Mutating a minibinder against a YmaF family protein

A phenylalanine on a strand of the target, a YmaF family protein from Bacillota, meets both the second and third helices of a 93-residue minibinder.

Target sequence: MELSIEEIKNYFDFNNKKDDGQTHNHEFLGSTKLAAEDKKRKEGKEEQHNHRFAGVTSQVIPDGDSHVHAILVSTDFYEDHHHEIGVITGPAIDVGDNKHVHFVEGKTTVDDDHYHEFIFATLIEDPISDFEHY

Starting binder: SRFREMLERLREFLEENGVDLDDPKNKDLRMAYRFFSKMAEMAEEEEEEEEYSEELEIYYMQMRQILRVFERHFKKQGNYEAAEAFRRLFFGG

Folding the sequences together gives this model.
């Protein structure tokens, strides 16, 4: 399901207004797929590029027997433009040691007459802090 | 490319160990493989540009993280021989 940036933003705001408190989140980083402005592609000039991004997901959003997270992040600027990424992750995928990741895919916003596709996995949830409480 | 080679090695390893990605019980593995394959394609395209070594390291890191899904699969089956072989092949021992 593709959600607008405003809808993703509401997920972040909604979670901040609950009494439940924070559960966990995931760091992520990646790069978008190559793309270029439609005009430059049609003229046969292949100035394809991608954008880098990094951030932290929202806290848990329950989803059936699993959960997901919201992601809202701006990419870096390249050639005088950038894109926004607003997406809901896939469900938790177990990677052992009682840890999990989430797979993420989608499209950036349109800027400079193009968008980029992206696909990445989050890092595992907060891997160090639980040991510090012991 | 090293990324296409990684994908081919993964495909061969899964086939040799009887992993059927179309089996409904392997939904997580099928998704992991799909993501791994897409990232290998993206990394190969970036490698052809040769201008973004940091980008290639990010793709490499992501692909190695996805590989953990497959190693865990063999461990959960109790197939520690396959899990160890997988680790040697992809993680260097």
């Amino acid at each position: 399901m593709e959600l607008s940036i405003e809808e993703i933003k509401n997920y972040f705001d909604f979670n901040n207004k609950k009494d439940d408190g924070q559960t966990h989140n995931h760091e992520f980083l990646g790069s978008t797929k190559l793309a270029a402005e439609d005009k430059k592609r049609k003229e046969g000039k292949e100035e394809q590029h991608n954008h880098r991004f990094a951030g932290v997901t929202s806290q848990v959003i329950p989803d059936g027997d699993s959960h997901v997270h919201a992601i809202l992040v701006s990419t870096d600027f390249y050639e005088d433009h950038h894109h926004e990424i607003g997406v809901i992750t896939g469900p938790a995928i177990d990677v052992g040691d009682n840890k999990h990741v989430h797979f993420v895919e989608g499209k950036t916003t349109v800027d400079d007459d193009h968008y980029h596709e992206f696909i990445f996995a989050t890092l595992i949830e907060d891997p160090i802090s639980d040991f510090e409480h012991y | 490319s090293r990324f296409r080679e990684m994908l081919e090695r993964l495909r061969e390893f899964l086939e040799e160990n009887g992993v059927d990605l179309d089996d409904p019980k392997n939904k997580d593995l099928r998704m992991a493989y799909r993501f791994f394959s897409k990232m290998a394609e993206m990394a190969e395209e970036e490698e052809e540009e040769e201008e973004y070594s940091e980008e290639l390291e990010i793709y490499y890191m992501q692909m190695r993280q996805i590989l953990r899904v497959f190693e865990r699969h063999f461990k959960k089956q109790g197939n520690y021989e396959a899990a160890e072989a997988f680790r040697r092949l992809f993680f260097g021992g």

That phenylalanine is the target's F103. All structures and outcomes here are computed, and none is confirmed by experiment. Every mutation is in the binder, and each mutant is compared with its parent sequence, the best design so far.

1. Is R72N predicted to make the binder stickier to the target? Result: Yes, much stickier. On helix 3, asparagine replaces a salt bridge to the target's D94 with a hydrogen bond and still rests against target V95 and G96. A shorter, neutral side chain seems to suit this edge of the site. The mutant becomes the parent sequence.

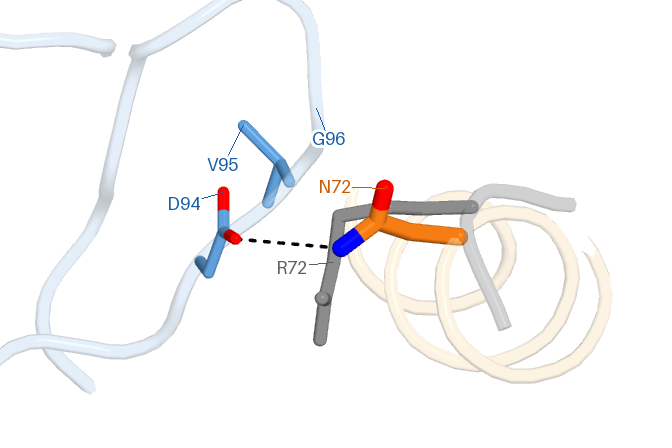
R72N, with the old side chain in gray, the new one in orange, and target D94, V95 and G96 in blue. Throughout, dashed lines are the polar contacts of just the one model drawn; the text follows the consensus of the predictions, so the two can differ.

2. Does A32G make the modelled association less stable? Result: No, stability is about the same. Removing this helix 2 methyl group nearly ends its contact with the target's F103, so that contact appears dispensable. The parent sequence stays.

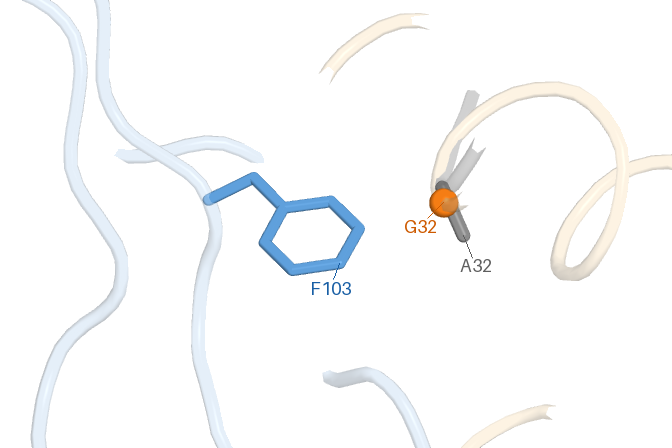
A32G beside target F103.

3. True or false: I58W+Q65H+K76R is predicted to favor binding. Result: False; it strongly disfavors predicted binding and is dropped. In the parent sequence, binder I58 lies against target L29 and G30, Q65 touches target V101 and the T122 backbone, and K76 pairs with target D94. The mutant cannot be placed reliably. Tryptophan may be too bulky, but no mutation is tested alone.

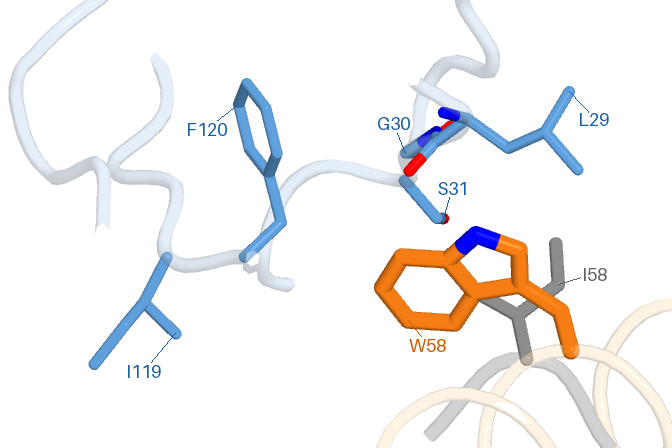
I58W with target L29, G30, S31, I119 and F120.

4. Is F35S+E48K+K76Q expected to make the binder stickier? Result: No, far less sticky, and it is discarded. The binder's F35 spans target F103, V104, E105 and I119, whereas serine reaches only F103. Q76 loses the salt bridge to target D94, and binder loop position 48 makes no lasting contact either way. Losing the ring's broad packing is a plausible cause, though not an isolated one.

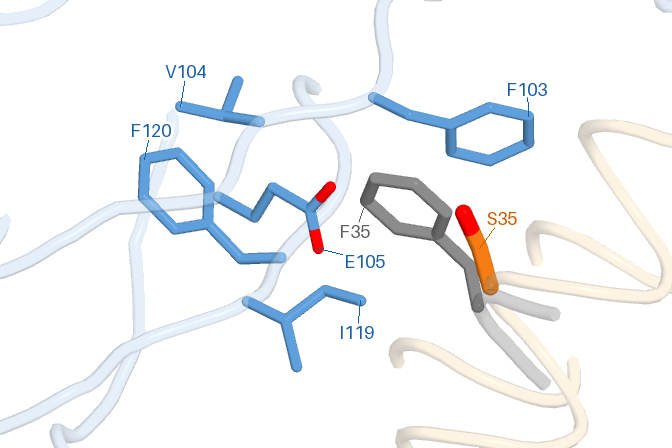
F35S with target F103, V104, E105, I119 and F120.

5. Does E54Q+Q65L make the predicted association less stable? Result: No, it becomes more stable, and both mutations carry forward. The binder's Q54 gives up a salt bridge to target R52. Its L65 loses a backbone hydrogen bond to target T122 but nestles against target V101 and L123. Leucine plausibly suits these nonpolar neighbors, although either mutation could contribute.

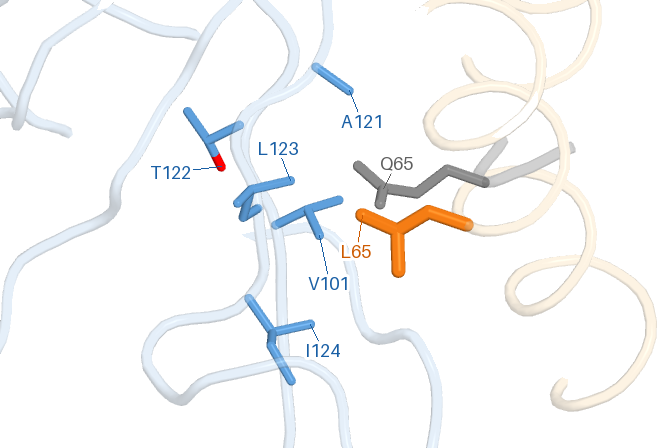
Q65L with target V101, T122 and L123.

6. True or false: D28N+R68Y favors binding in the model. Result: False; it disfavors predicted binding and is set aside. Binder position 28 touches target I93 before and after. Tyrosine keeps arginine's contact with target V95, but loses the hydrogen bond to its backbone and the salt bridge to target D97. Binder L65 also leaves target L123. These losses may matter, but the blame cannot be divided.

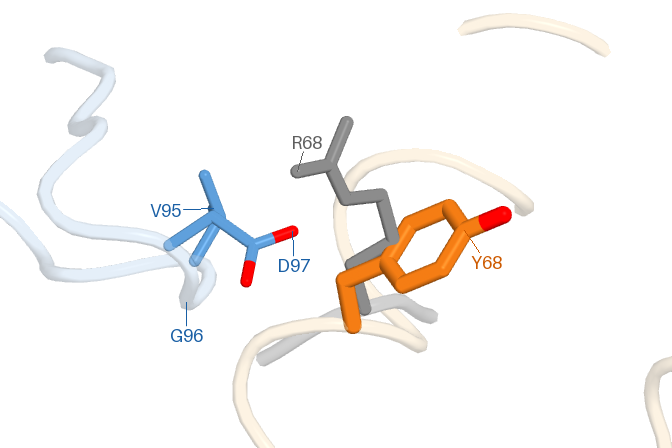
R68Y with target V95, G96 and D97.

7. Does M39I+E55S+R68Y make the modelled binder stickier? Result: No, about equally sticky, so the parent sequence stands. The binder's I39 only grazes target I119 and F120, its S55 loses glutamate's bonds to target S31, N50 and R52, and its Y68 again lacks arginine's polar links. New hydrogen bonds from binder E46 and Y52 to target N50 may compensate.

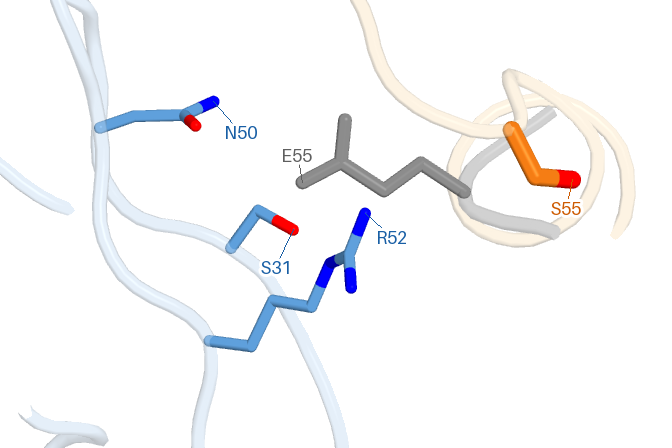
E55S with target S31, N50 and R52.

8. Is M61Y+V69R predicted to destabilize the association? Result: Yes, severely, and it is rejected. The binder's M61 and V69 originally cover target L123 and I93, respectively, while the mutant has no dependable bound arrangement. A bulky ring or a charge could disrupt these hydrophobic contacts.

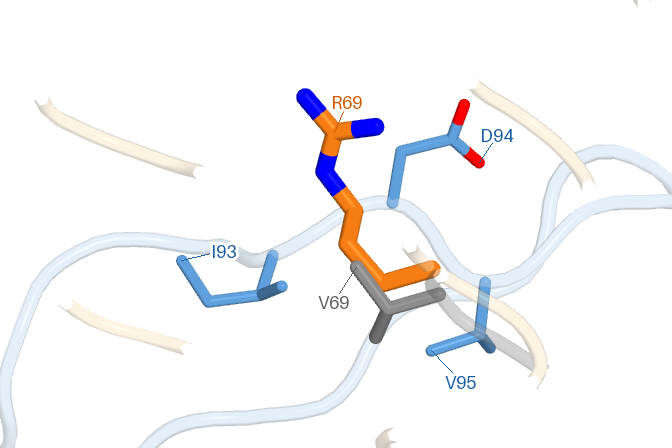
V69R with target I93, D94 and V95.

9. True or false: E55S alone is expected to favor binding. Result: False; predicted binding is essentially unaffected. Here serine keeps the hydrogen bonds to target S31 and N50. The salt bridge to target R52 goes, while binder Q54 gains a hydrogen bond to that arginine, so the negative charge seems optional. The parent sequence keeps E55.

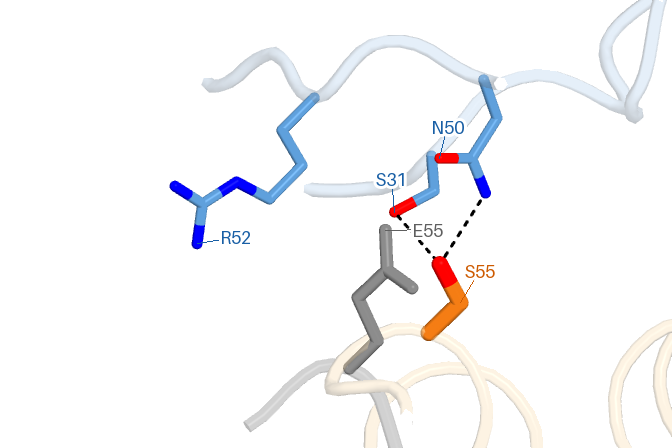
E55S beside target S31, N50 and R52.

10. Is A32M+F35Y+I66A predicted to make the binder stickier? Result: No, far less sticky, and it is not kept. Binder positions 32 and 66 both lose target F103. Tyrosine retains it and bonds to the target's A121 backbone, but leaves target V104 and E105. Disturbed packing around F103 may explain the combined loss.

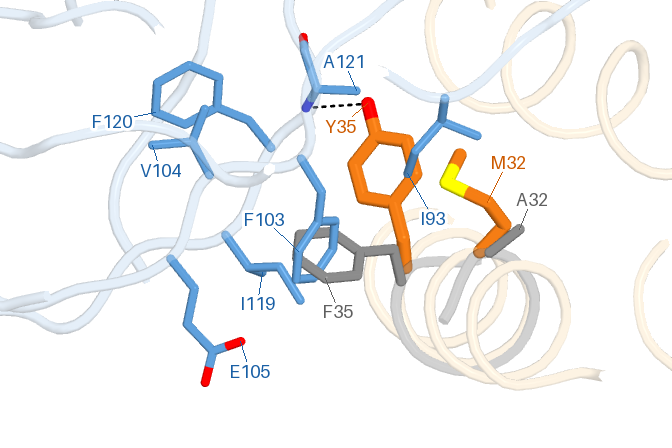
F35Y and A32M with target I93, F103, I119, F120 and A121.

11. Does D28N+M39I+E46L make the computed association less stable? Result: No, it becomes more stable, giving a new parent sequence. The binder's L46 reaches target L34, where glutamate had no consistent partner. Its N28 stays on target I93, while I39 loosens methionine's packing against target F120 and A121. The new leucine pairing is an attractive explanation, but E46L is not tested alone.

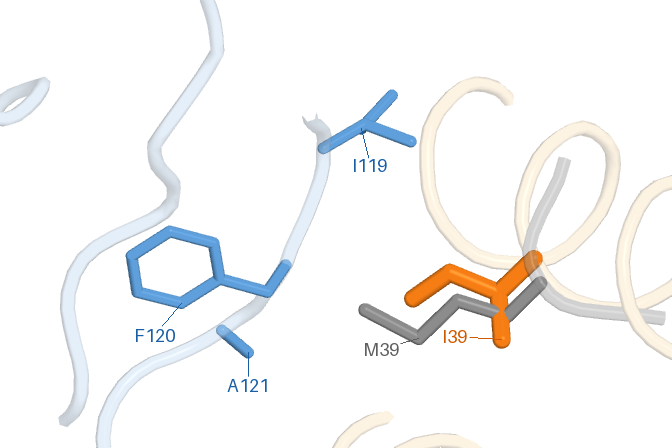
M39I with target I119, F120 and A121.

12. True or false: M31V is predicted to favor binding. Result: False; modelled binding hardly changes, and the binder keeps M31. Valine also rests on the target's F103, suggesting that a smaller hydrophobic side chain suffices here.

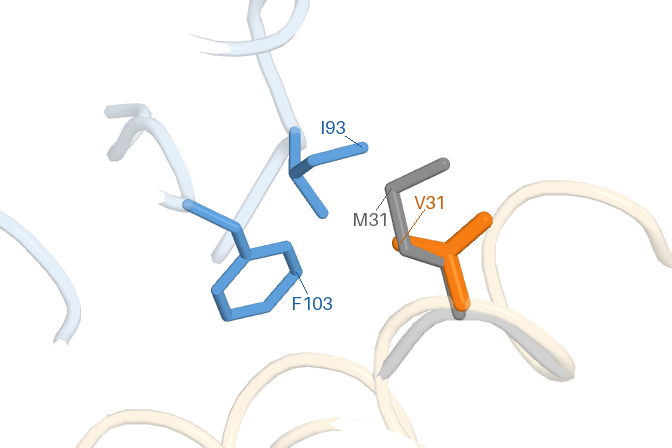
M31V with target I93 and F103.

13. Is A32L expected to make the binder stickier? Result: No, far less sticky, so alanine stays. It fits against the target's F103, whereas leucine leaves no trustworthy model of the complex. With glycine tolerated and methionine part of another large loss, this position probably has room only for small residues.

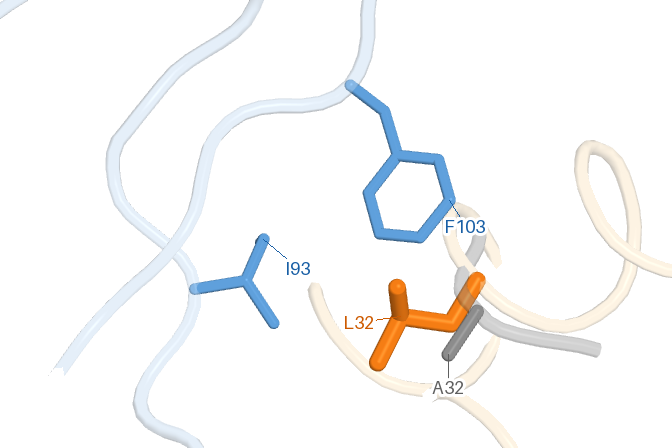
A32L with target I93 and F103.

14. Does E45D+Y52W+M61V make the predicted association less stable? Result: Yes, less stable, and it is dropped. Binder position 45 loses target K45, loop position 52 loses target N50, and V61 scarcely reaches target L123. New hydrogen bonds elsewhere apparently fail to make up for the lost packing.

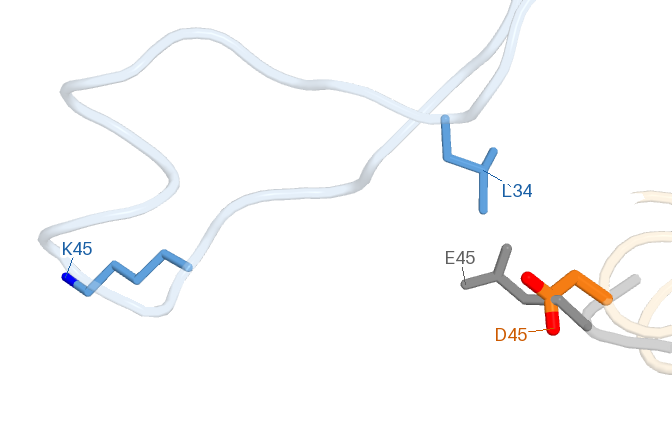
E45D with target L34 and K45.

15. True or false: N28D+L65Q+N72R favors modelled binding. Result: False; restoring these starting residues disfavors it, and the parent sequence stands. The binder's D28 still touches target I93, while its Q65 loses target L123. Its R72 regains the salt bridge to target D94 as binder K76 loses its own. This agrees with the gains in mutants 1 and 5.

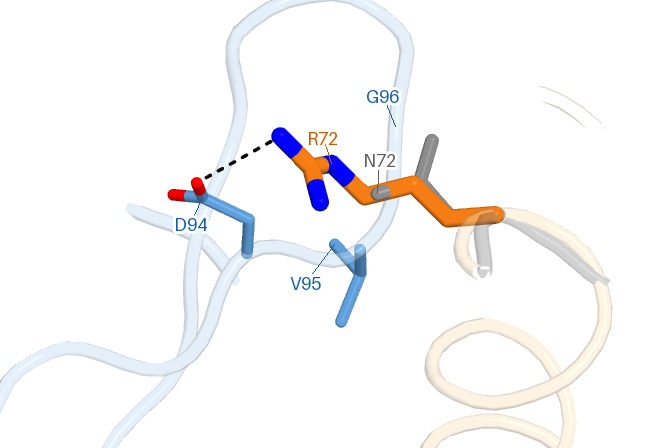
N72R with target D94, V95 and G96.

16. Is E55S+Q62N+R68Y predicted to make the binder stickier? Result: No, about equally sticky, and it is not adopted. The binder's N62 shifts a backbone hydrogen bond from target L29 to A121, and its S55 bonds to target S31 and N50. Y68 again gives up the salt bridge to target D97, which therefore seems not to be essential.

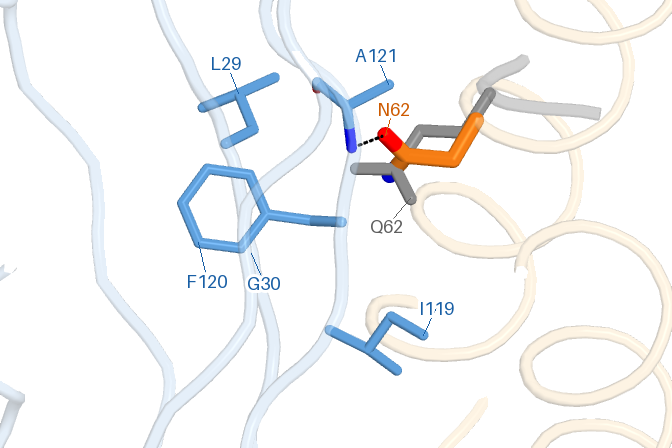
Q62N with target L29, F120 and A121.

The best design overall is mutant 11, which carries D28N+M39I+E46L+E54Q+Q65L+R72N. It is predicted to bind far better than the starting binder, with a confidently modelled interface.

Final binder: SRFREMLERLREFLEENGVDLDDPKNKNLRMAYRFFSKIAEMAEELEEEEEYSQELEIYYMQMRLILRVFENHFKKQGNYEAAEAFRRLFFGG

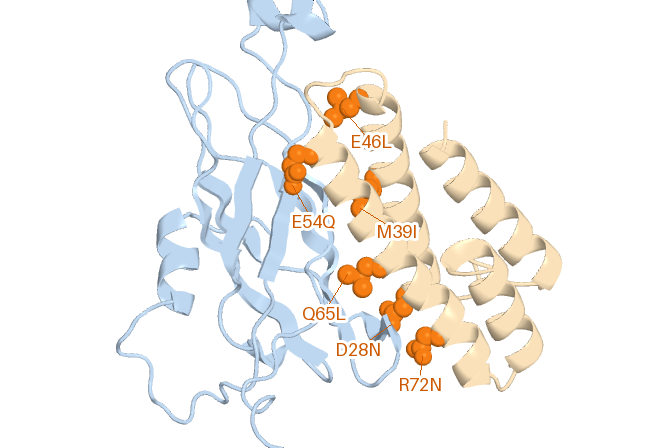
The final complex, with the target in pale blue, the binder in pale orange, and side chains that differ from the start as orange spheres.

What does this target want from a binder? The predictions favor close hydrophobic packing around its F103, supplied by a phenylalanine at binder position 35, a small residue at 32, and nonpolar side chains at 31 and 66. Binder I58, M61 and V69 extend this surface onto target L29, L123 and I93. Leucines at binder positions 65 and 46 add further packing, although each arrives alongside other mutations.

At the polar edge, the clearest preference is for asparagine over arginine at binder position 72. The best design also keeps R68 and K76 opposite target D97 and D94, while binder position 55 accepts either glutamate or serine. The predictions argue against bulk at binder position 32 and, with less certainty because the mutations come in groups, against losing the ring at 35, shrinking 66, placing large aromatics at 58 or 61, or putting a charge at 69.